A binder for this site has to solve a mixed chemical problem. The target, a transcriptional regulator from Bacteroidota, presents helices and loops in which leucines and isoleucines lie among lysines, glutamates and amides. Covering the greasy patches means also accommodating their polar neighbours, and here that job falls to a 122-residue nanobody.

The target sequence: MKAVFIIFNQAITNKVEKALELAQIKGFSKWNEMVGAGSNEGEPHLGTHVWPSLNSGIFTVLEDEKVKTLLNLIEQINNIAEAQGIHAFVWNIETMV

The starting nanobody: QVQLVESGGGLVQPGGSLRLSCAASGFTYPIVAFGWYRQAPGKQRELVARFVLYELRNYADSVKGRFTISGDNAKNTVYLQMNSLKPEDTAVYYCNAETFTRDGGFSDEDYWGQGTQVTVSS

Predicted structure:
Amino acid sequence: MKAVFIIFNQAITNKVEKALELAQIKGFSKWNEMVGAGSNEGEPHLGTHVWPSLNSGIFTVLEDEKVKTLLNLIEQINNIAEAQGIHAFVWNIETMV
Amino acid sequence: QVQLVESGGGLVQPGGSLRLSCAASGFTYPIVAFGWYRQAPGKQRELVARFVLYELRNYADSVKGRFTISGDNAKNTVYLQMNSLKPEDTAVYYCNAETFTRDGGFSDEDYWGQGTQVTVSS
């Protein structure tokens, strides 16, 4: 089992949620209205008048066979939405209840 | 011009087999998923099989073990091998393709073929 955390511009939530559906992922937790700033030249997402964008985050636990498909779908979204900045983080679950 | 062209439908006896094909052309963005859907008279269109990135397969419970989706990425073509056909498999079968687009149009269900008739009858 793997844990996957996805951070993305809130404006593309529909695309990220479609990727979850296509990867047959039914269970997830979502955070809305997250603020953040990248270390690179990208626009900060601070929810202010100057920088009005916000991020969302999605956390899910899934089988290894679905991780590759999900990451490939996220890559497809990244390739067409270059300014949106989607990041996915994957790690092994040592123990869960 | 975006096109999905189904072929391979026909009349077959119960227990028989058919292989459907769906050839995609004219797509500007990569196809991320193909789907086969079917609609019997008086019923809603239902998902039969989905093939995501030529990697992940999903099937309706009613066809598991009998139908197999496959594809040829180089030809932008997806196939549905239908074995052990039953009268309840009779329907028009539609190919669907899904893409991610940049320009405000997200279209995960915009692209459909015209359908190919499958009839399972003595």
């Amino acid at each position: 089992m793997k844990a996957v955390f996805i951070i993305f511009n809130q404006a593309i939530t529909n695309k990220v949620e479609k990727a979850l559906e296509l990867a047959q992922i039914k269970g997830f937790s979502k955070w809305n209205e997250m603020v953040g700033a990248g270390s690179n030249e990208g626009e900060p997402h601070l929810g202010t008048h100057v920088w009005p964008s916000l991020n969302s985050g999605i956390f899910t636990v899934l089988e290894d066979e679905k991780v590759k498909t999900l990451l490939n779908l996220i890559e497809q979204i990244n390739n067409i939405a270059e300014a949106q900045g989607i990041h996915a983080f994957v790690w092994n679950i040592e123990t869960m209840v | 011009q975006v096109q999905l062209v189904e072929s391979g439908g026909g009349l077959v006896q119960p227990g028989g087999s058919l292989r459907l094909s769906c050839a995609a052309s004219g797509f500007t963005y990569p196809i991320v998923a193909f789907g086969w859907y079917r609609q019997a008279p008086g019923k809603q269109r239902e998902l039969v099989a989905r093939f995501v990135l030529y990697e992940l397969r999903n099937y309706a419970d009613s066809v598991k073990g009998r139908f197999t989706i496959s594809g040829d990425n180089a030809k932008n073509t997806v196939y549905l091998q239908m074995n052990s056909l039953k009268p309840e498999d009779t329907a028009v079968y539609y190919c669907n393709a899904e893409t991610f687009t940049r320009d405000g149009g997200f279209s995960d269900e915009d692209y459909w073929g015209q359908g190919t008739q499958v009839t399972v009858s003595s």

Every structure and every effect on binding described here is computed, not measured. Residues are numbered sequentially along each chain, without an antibody numbering scheme. Swaps are always in the nanobody, and each variant is built on and compared with the incumbent, the best design up to that point.

Q: What does Glu98Thr/Thr101Gly do in CDR3?

A: Predicted binding is weaker. Glu98 forms a salt bridge with the target's Lys18, which the short, neutral threonine only grazes. Position 101 loses its backbone hydrogen bond to target Lys15, perhaps because glycine loosens the loop. The binder's Val32 and Ala33 also lose their contacts, and a new salt bridge from its Glu55 to target Lys68 does not appear to compensate. The starting design stays.

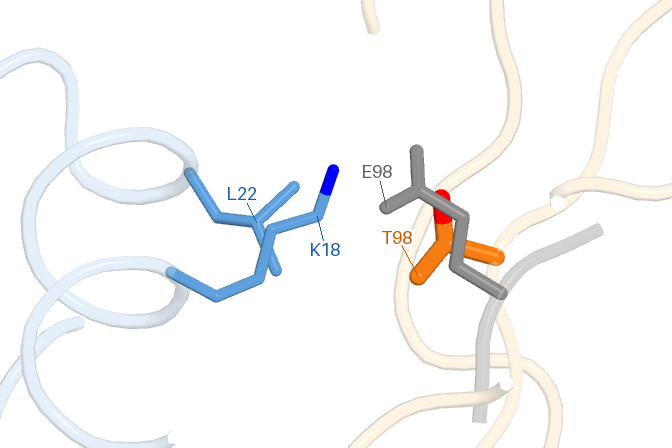
Glu98Thr beside target Lys18 and Leu22, with the old side chain gray, the new one orange and the target's residues blue. Here and below, any dashes link polar atoms that lie close in one sampled model; the text goes by what most predictions agree on, which may be fewer bonds.

Q: How does Phe106Asp/Asp108Glu/Glu109Asp, further along CDR3, compare?

A: Predicted binding is about the same. Asp106 makes a hydrogen bond to target Asn14, where phenylalanine had no lasting contact. Meanwhile Glu108 gives up the aspartate's contact with target Lys18, and position 109 stays out of the interface. Gain and loss may cancel, and the swaps are not kept.

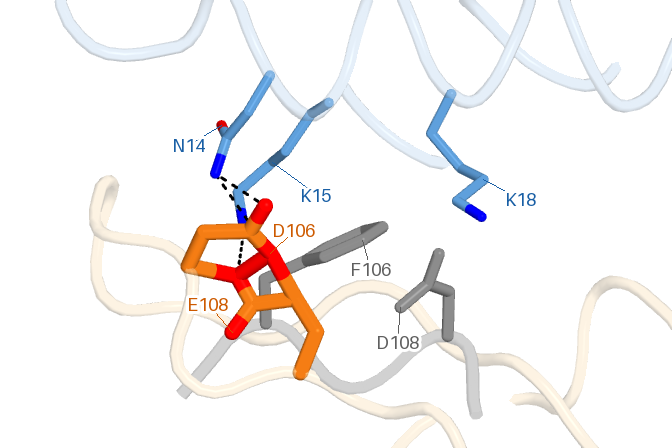
Phe106Asp and Asp108Glu near target Asn14, Lys15 and Lys18.

Q: What happens with Leu53Met/Phe100Asp?

A: Predicted binding is much weaker, and the model cannot place the nanobody reliably. In the incumbent, Leu53 of CDR2 rests against target Asn72 and Leu73. Phe100 of CDR3 bridges two helical stretches of the target, touching Lys15, Lys18 and Ala19 on one side and Gln76, Ile77 and Ile80 on the other. Putting a small, charged group in that ring's largely nonpolar seat is the likelier problem, though methionine may contribute.

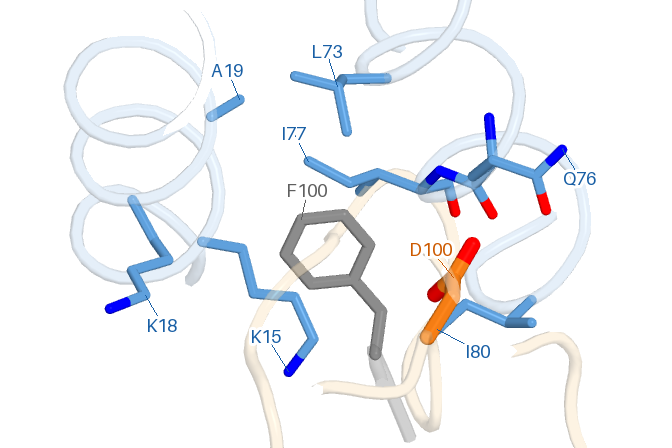
Phe100Asp, laid onto the earlier design's pose, among target Lys15, Lys18, Ala19, Leu73, Gln76, Ile77 and Ile80.

Q: And Arg102Asp/Gly104Leu/Phe106Thr, all in CDR3?

A: This variant has stronger predicted binding and becomes the incumbent. Asp102 retains only a trace of the arginine's contact with target Ile80. However, Leu104 now brushes target Ile12 and Ala81, and Thr106 makes a backbone hydrogen bond to target Asn14, whereas neither position was steadily engaged before. The loop seems to settle more closely against the target, but no single swap can take the credit.

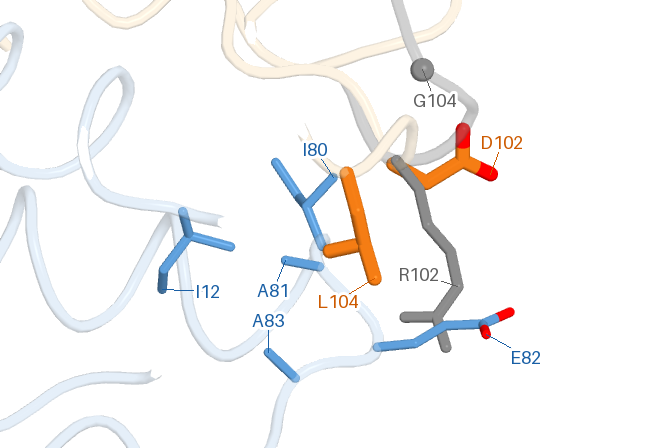
Arg102Asp and Gly104Leu with target Ile12, Ile80, Ala81, Glu82 and Ala83.

Q: What comes of Glu55Leu/Asp108Ser?

A: Predicted binding falls sharply, leaving no trustworthy model of the complex. Glu55 in CDR2 hydrogen-bonds to target Thr69 and Asn72, which a leucine side chain cannot do. Asp108, in the incumbent, forms a salt bridge with target Lys15 that neutral serine cannot reproduce. This variant alone cannot say which loss matters more.

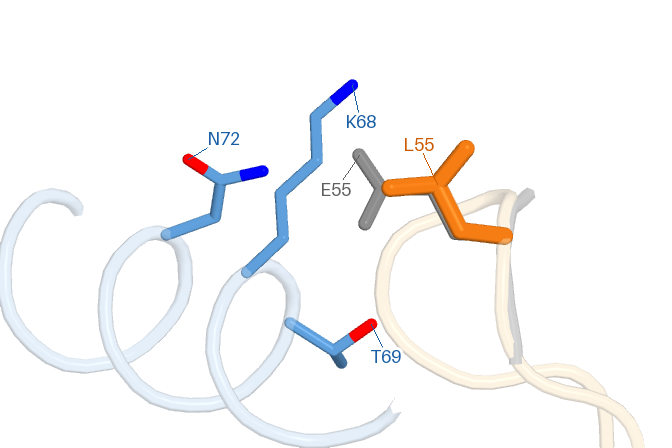
Glu55Leu, laid onto the earlier design's pose, beside target Lys68, Thr69 and Asn72.

Q: Where does Glu98Trp/Phe100Leu lead?

A: To weaker predicted binding. Trp98 lies against target Lys18 and Leu22, but the salt bridge is gone, and the binder's Arg50 now sits near the like charge of Lys18. Leu100 keeps target Lys15, Gln76 and Ile77 while losing Lys18, Ala19 and Leu73, which suggests that it fills the space less fully than the ring. The binder's Tyr29, Val32 and Val52 shed contacts too.

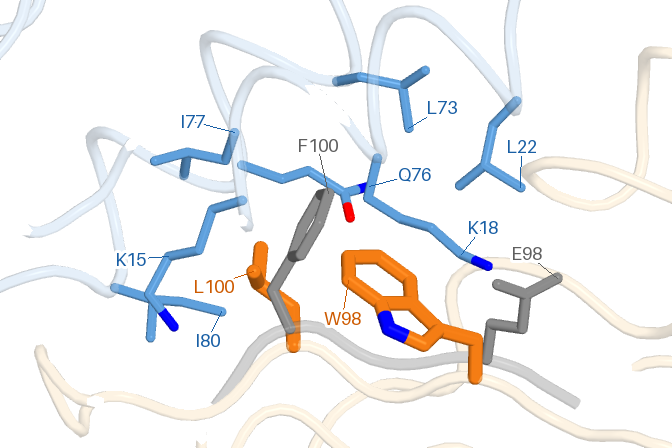
Phe100Leu and Glu98Trp among target Lys15, Lys18, Leu22, Leu73, Gln76, Ile77 and Ile80.

Q: What is the effect of Asp102Glu/Asp103Ala?

A: Predicted binding hardly moves, and the incumbent stands. Either acid at 102 only skims target Ile80. Position 103 hydrogen-bonds to target Lys15 through its backbone, so alanine can make the same bond. The binder's Thr106 loses its bond to target Asn14 without an evident net cost.

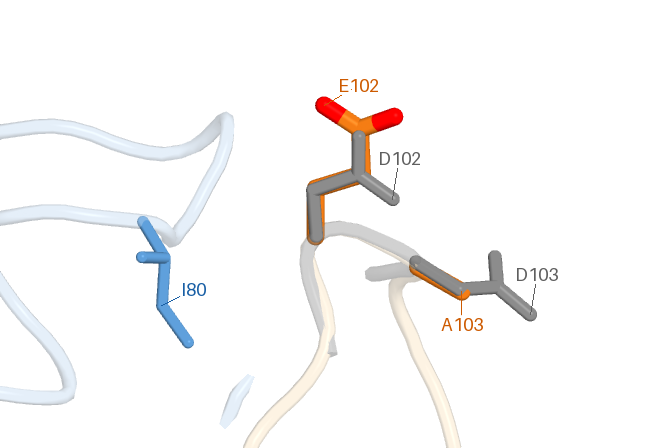
Asp103Ala and Asp102Glu near target Ile80.

Q: How does Val32Tyr/Arg50Gly/Arg57Lys fare?

A: Predicted binding is far weaker, with no dependable placement on the target. Val32 in CDR1 sits against target Leu73 and Gln76, where tyrosine may be too bulky. In CDR2, glycine removes the side chain with which Arg50 covers target Leu22. Arg57 bonds to target Gln24 through its backbone, which lysine could in principle preserve, so the other two swaps are the more plausible causes.

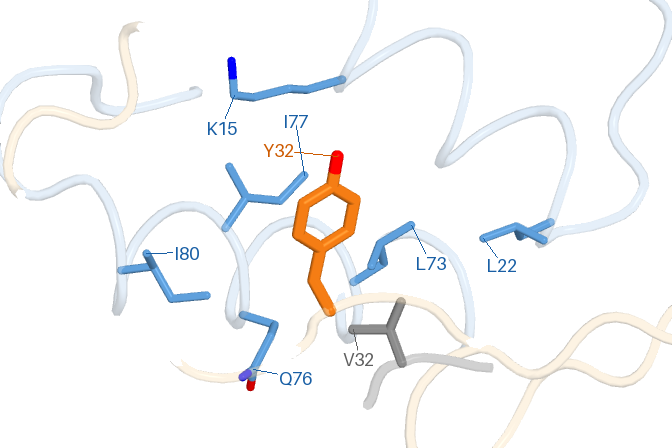
Val32Tyr with target Lys15, Leu22, Leu73, Gln76, Ile77 and Ile80.

Q: What about Glu98Leu/Thr106Phe?

A: Predicted binding is essentially unchanged, so neither swap is adopted. Leu98 trades the salt bridge for nonpolar contact with target Lys18 and Leu22, and Phe106 leans on target Asn14 in place of the backbone hydrogen bond. A lysine's stem is hydrocarbon, so a leucine can be a reasonable partner for it. The salt bridge thus looks replaceable, and its loss alone may not explain the earlier threonine and tryptophan variants.

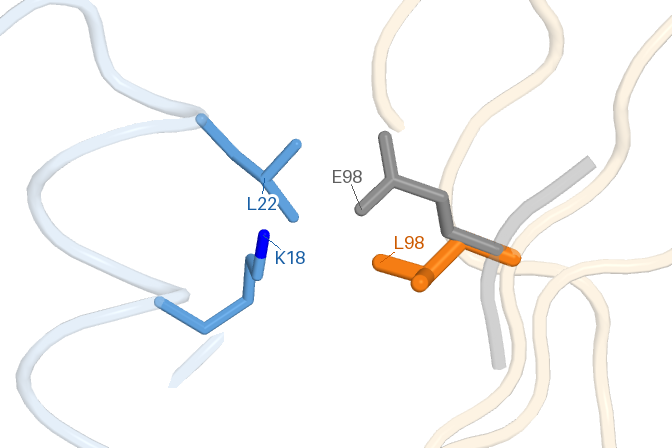
Glu98Leu beside target Lys18 and Leu22.

Q: What follows from Val32Phe/Phe100Met?

A: A large drop in predicted binding, and the complex can no longer be modelled with confidence. Both of the original residues touch target Leu73 and Gln76, so the swaps disturb the same patch. A ring at 32 may crowd it, as suspected for tyrosine, while flexible methionine lacks the broad, flat face of Phe100.

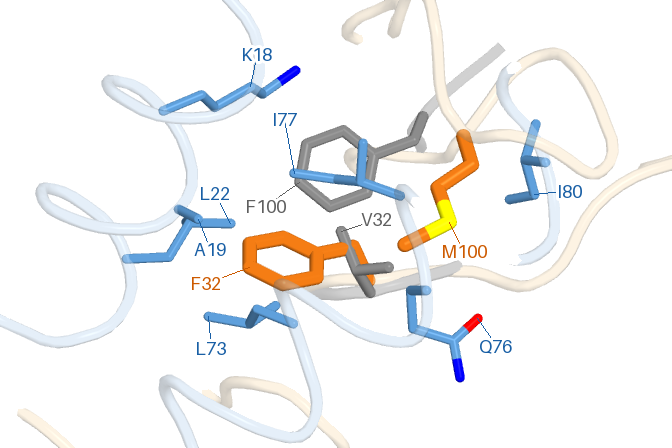
Phe100Met and Val32Phe, laid onto the earlier design's pose, with target Lys18, Ala19, Leu22, Leu73, Gln76, Ile77 and Ile80.

Q: How does Leu56Phe/Phe100Asp turn out?

A: Predicted binding is again much weaker, and the nanobody's position is uncertain. Leu56 in CDR2 nestles against target Ala23, Gln24 and Thr69, and a ring might not fit there. Still, Asp100 has now accompanied a severe loss with two different partners, which points toward the cost of burying a charge in the phenylalanine's place.

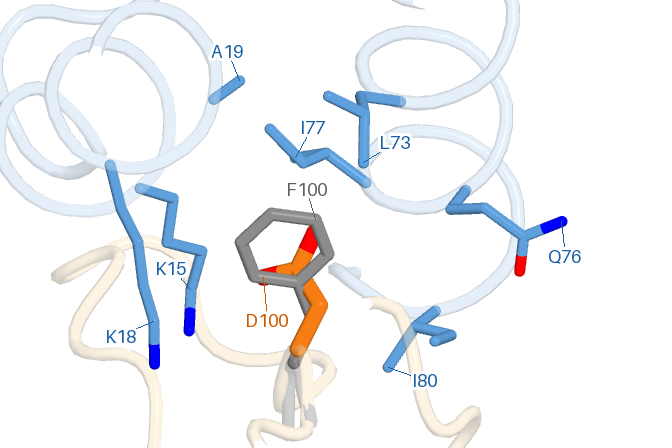
Phe100Asp, laid onto the earlier design's pose, surrounded by target Lys15, Lys18, Ala19, Leu73, Gln76, Ile77 and Ile80.

Q: What does Ser107Gly/Asp108Ser do in CDR3?

A: It strengthens predicted binding, and both swaps are carried forward. Ser108 gives up the salt bridge to target Lys15 and lies against Lys18. Gly107 lightly touches both lysines as well as target Asn14, and the backbone bond from the binder's Thr106 moves from Asn14 to Lys15. Glycine may let the loop adopt a better-fitting path. Since Ser108 is acceptable here, Glu55Leu becomes the main suspect in the earlier Glu55Leu/Asp108Ser result.

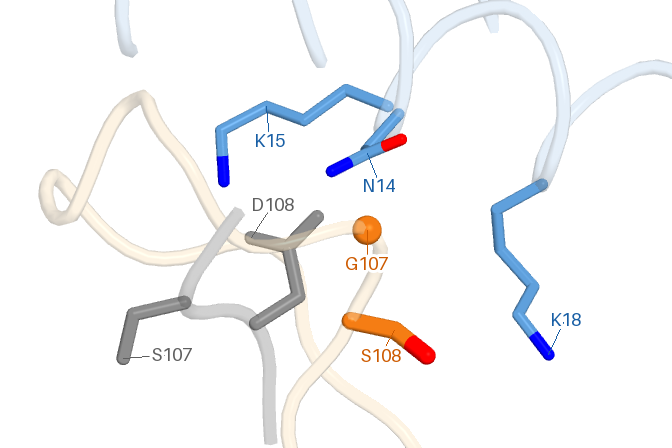
Asp108Ser and Ser107Gly beside target Asn14, Lys15 and Lys18.

Q: What happens with Asp102Arg/Leu104Gly/Gly107Ser?

A: Predicted binding weakens greatly. These swaps restore starting residues, and Arg102 regains target Ile80 while Ser107 rests on target Asn14. But Gly104 loses the leucine's hold on target Ile12 and Gln84. In CDR2, Arg50 loses its salt bridge to target Glu21 and Arg57 its backbone bond to target Gln24, suggesting that changes in CDR3 can shift the whole nanobody.

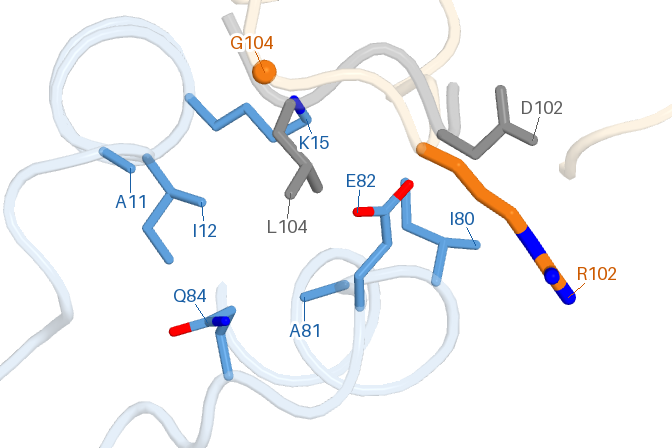
Leu104Gly and Asp102Arg with target Ala11, Ile12, Lys15, Ile80, Ala81, Glu82 and Gln84.

Q: How does CDR2 respond to Val52Leu/Glu55Ser?

A: Predicted binding drops steeply, and no reliable arrangement emerges. Val52 fits among target Leu22, Thr69 and Leu73, where a longer side chain may clash. Serine is polar, but probably too short to reproduce the bonds from Glu55 to target Thr69 and Asn72. Both replacements of Glu55 come with large losses, although neither is tested alone.

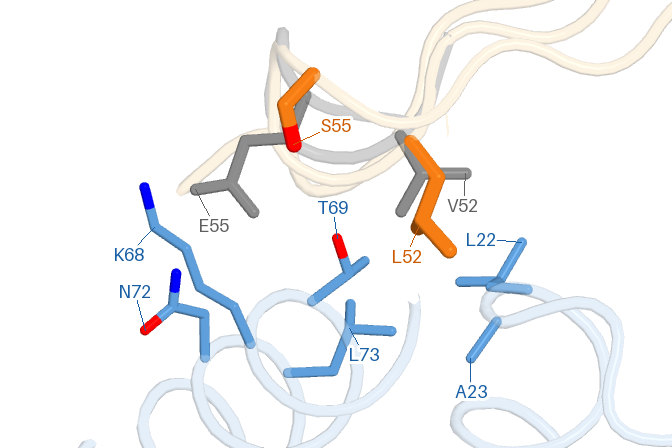
Val52Leu and Glu55Ser, laid onto the earlier design's pose, with target Leu22, Ala23, Lys68, Thr69, Asn72 and Leu73.

Q: And Pro30Val/Leu53Tyr/Gly107Leu, one swap in each CDR?

A: Predicted binding is far weaker. Val30 makes firmer contact with target Gln76, Tyr53 hydrogen-bonds to that same residue, and Leu107 meets target Asn14. However, position 53 leaves target Leu73, Ala33 leaves target Leu22, and Arg50 loses its salt bridge to target Glu21, though Glu55 gains one to target Lys68. Losing cover over the leucines may matter, but the contacts do not fully explain so large a drop.

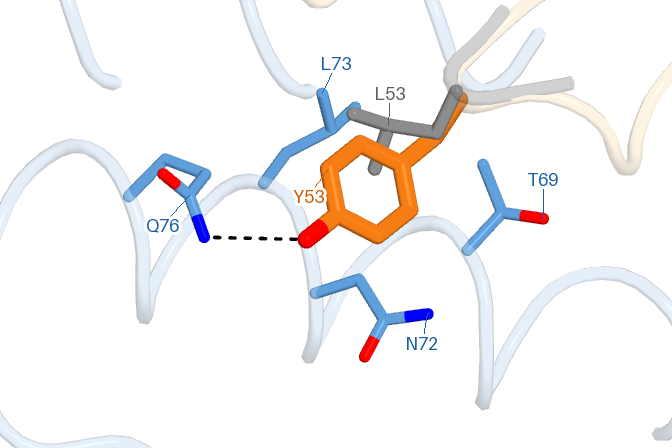
Leu53Tyr beside target Thr69, Asn72, Leu73 and Gln76.

Q: What does Val32Ile/Gly105Ser bring?

A: Stronger predicted binding, making this variant the incumbent. Val32 by now touches only target Gln76, whereas Ile32 also reaches Leu22 and Leu73, although neighbouring Ala33 loses its contact with Leu22. One extra carbon seems to fill a space that rings may overfill. Ser105 keeps the glycine's backbone bond to target Asn14 and might steady the loop, so the credit cannot be divided.

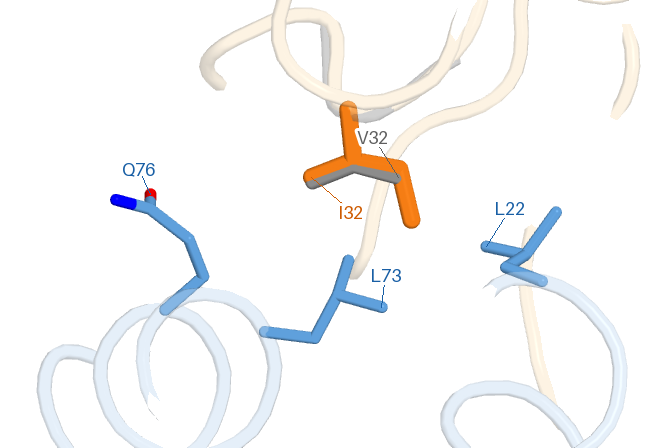
Val32Ile against target Leu22, Leu73 and Gln76.

That variant is the best overall, with a confidently modelled interface and far stronger predicted binding than the start. It carries Val32Ile/Arg102Asp/Gly104Leu/Gly105Ser/Phe106Thr/Ser107Gly/Asp108Ser.

The final sequence: QVQLVESGGGLVQPGGSLRLSCAASGFTYPIIAFGWYRQAPGKQRELVARFVLYELRNYADSVKGRFTISGDNAKNTVYLQMNSLKPEDTAVYYCNAETFTDDLSTGSEDYWGQGTQVTVSS

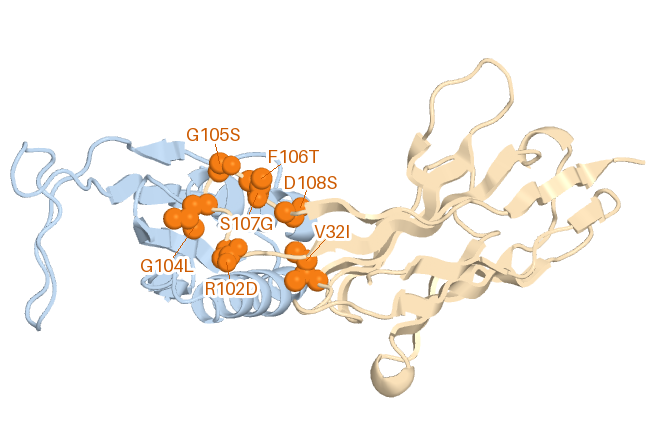
The whole final complex, with the target pale blue, the binder pale orange and the side chains that differ from the start as orange spheres.

The predictions favor a binder that covers the target's Leu22, Leu73 and Ile77 with closely fitted nonpolar side chains: isoleucine at 32, valine at 52, leucine at 53 and phenylalanine at 100. Beside that core, the binder's Leu56 covers target Ala23 and Thr69, Glu55 hydrogen-bonds to Thr69 and Asn72, and Arg50 pairs with Glu21. Position 98 can meet target Lys18 with glutamate or, apparently, leucine. The rest of CDR3 does best with leucine at 104 against target Ile12, backbone bonds to target Asn14 and Lys15, and small residues at 107 and 108.

The changes to avoid, bearing in mind that all were tried in combination, are rings at 32, a charged or smaller residue at 100, removal of Glu55 or Arg50, and added bulk on the contact face of CDR2. In these models, extra hydrogen bonds or salt bridges at the rim do not appear to make up for a poorer fit at the centre.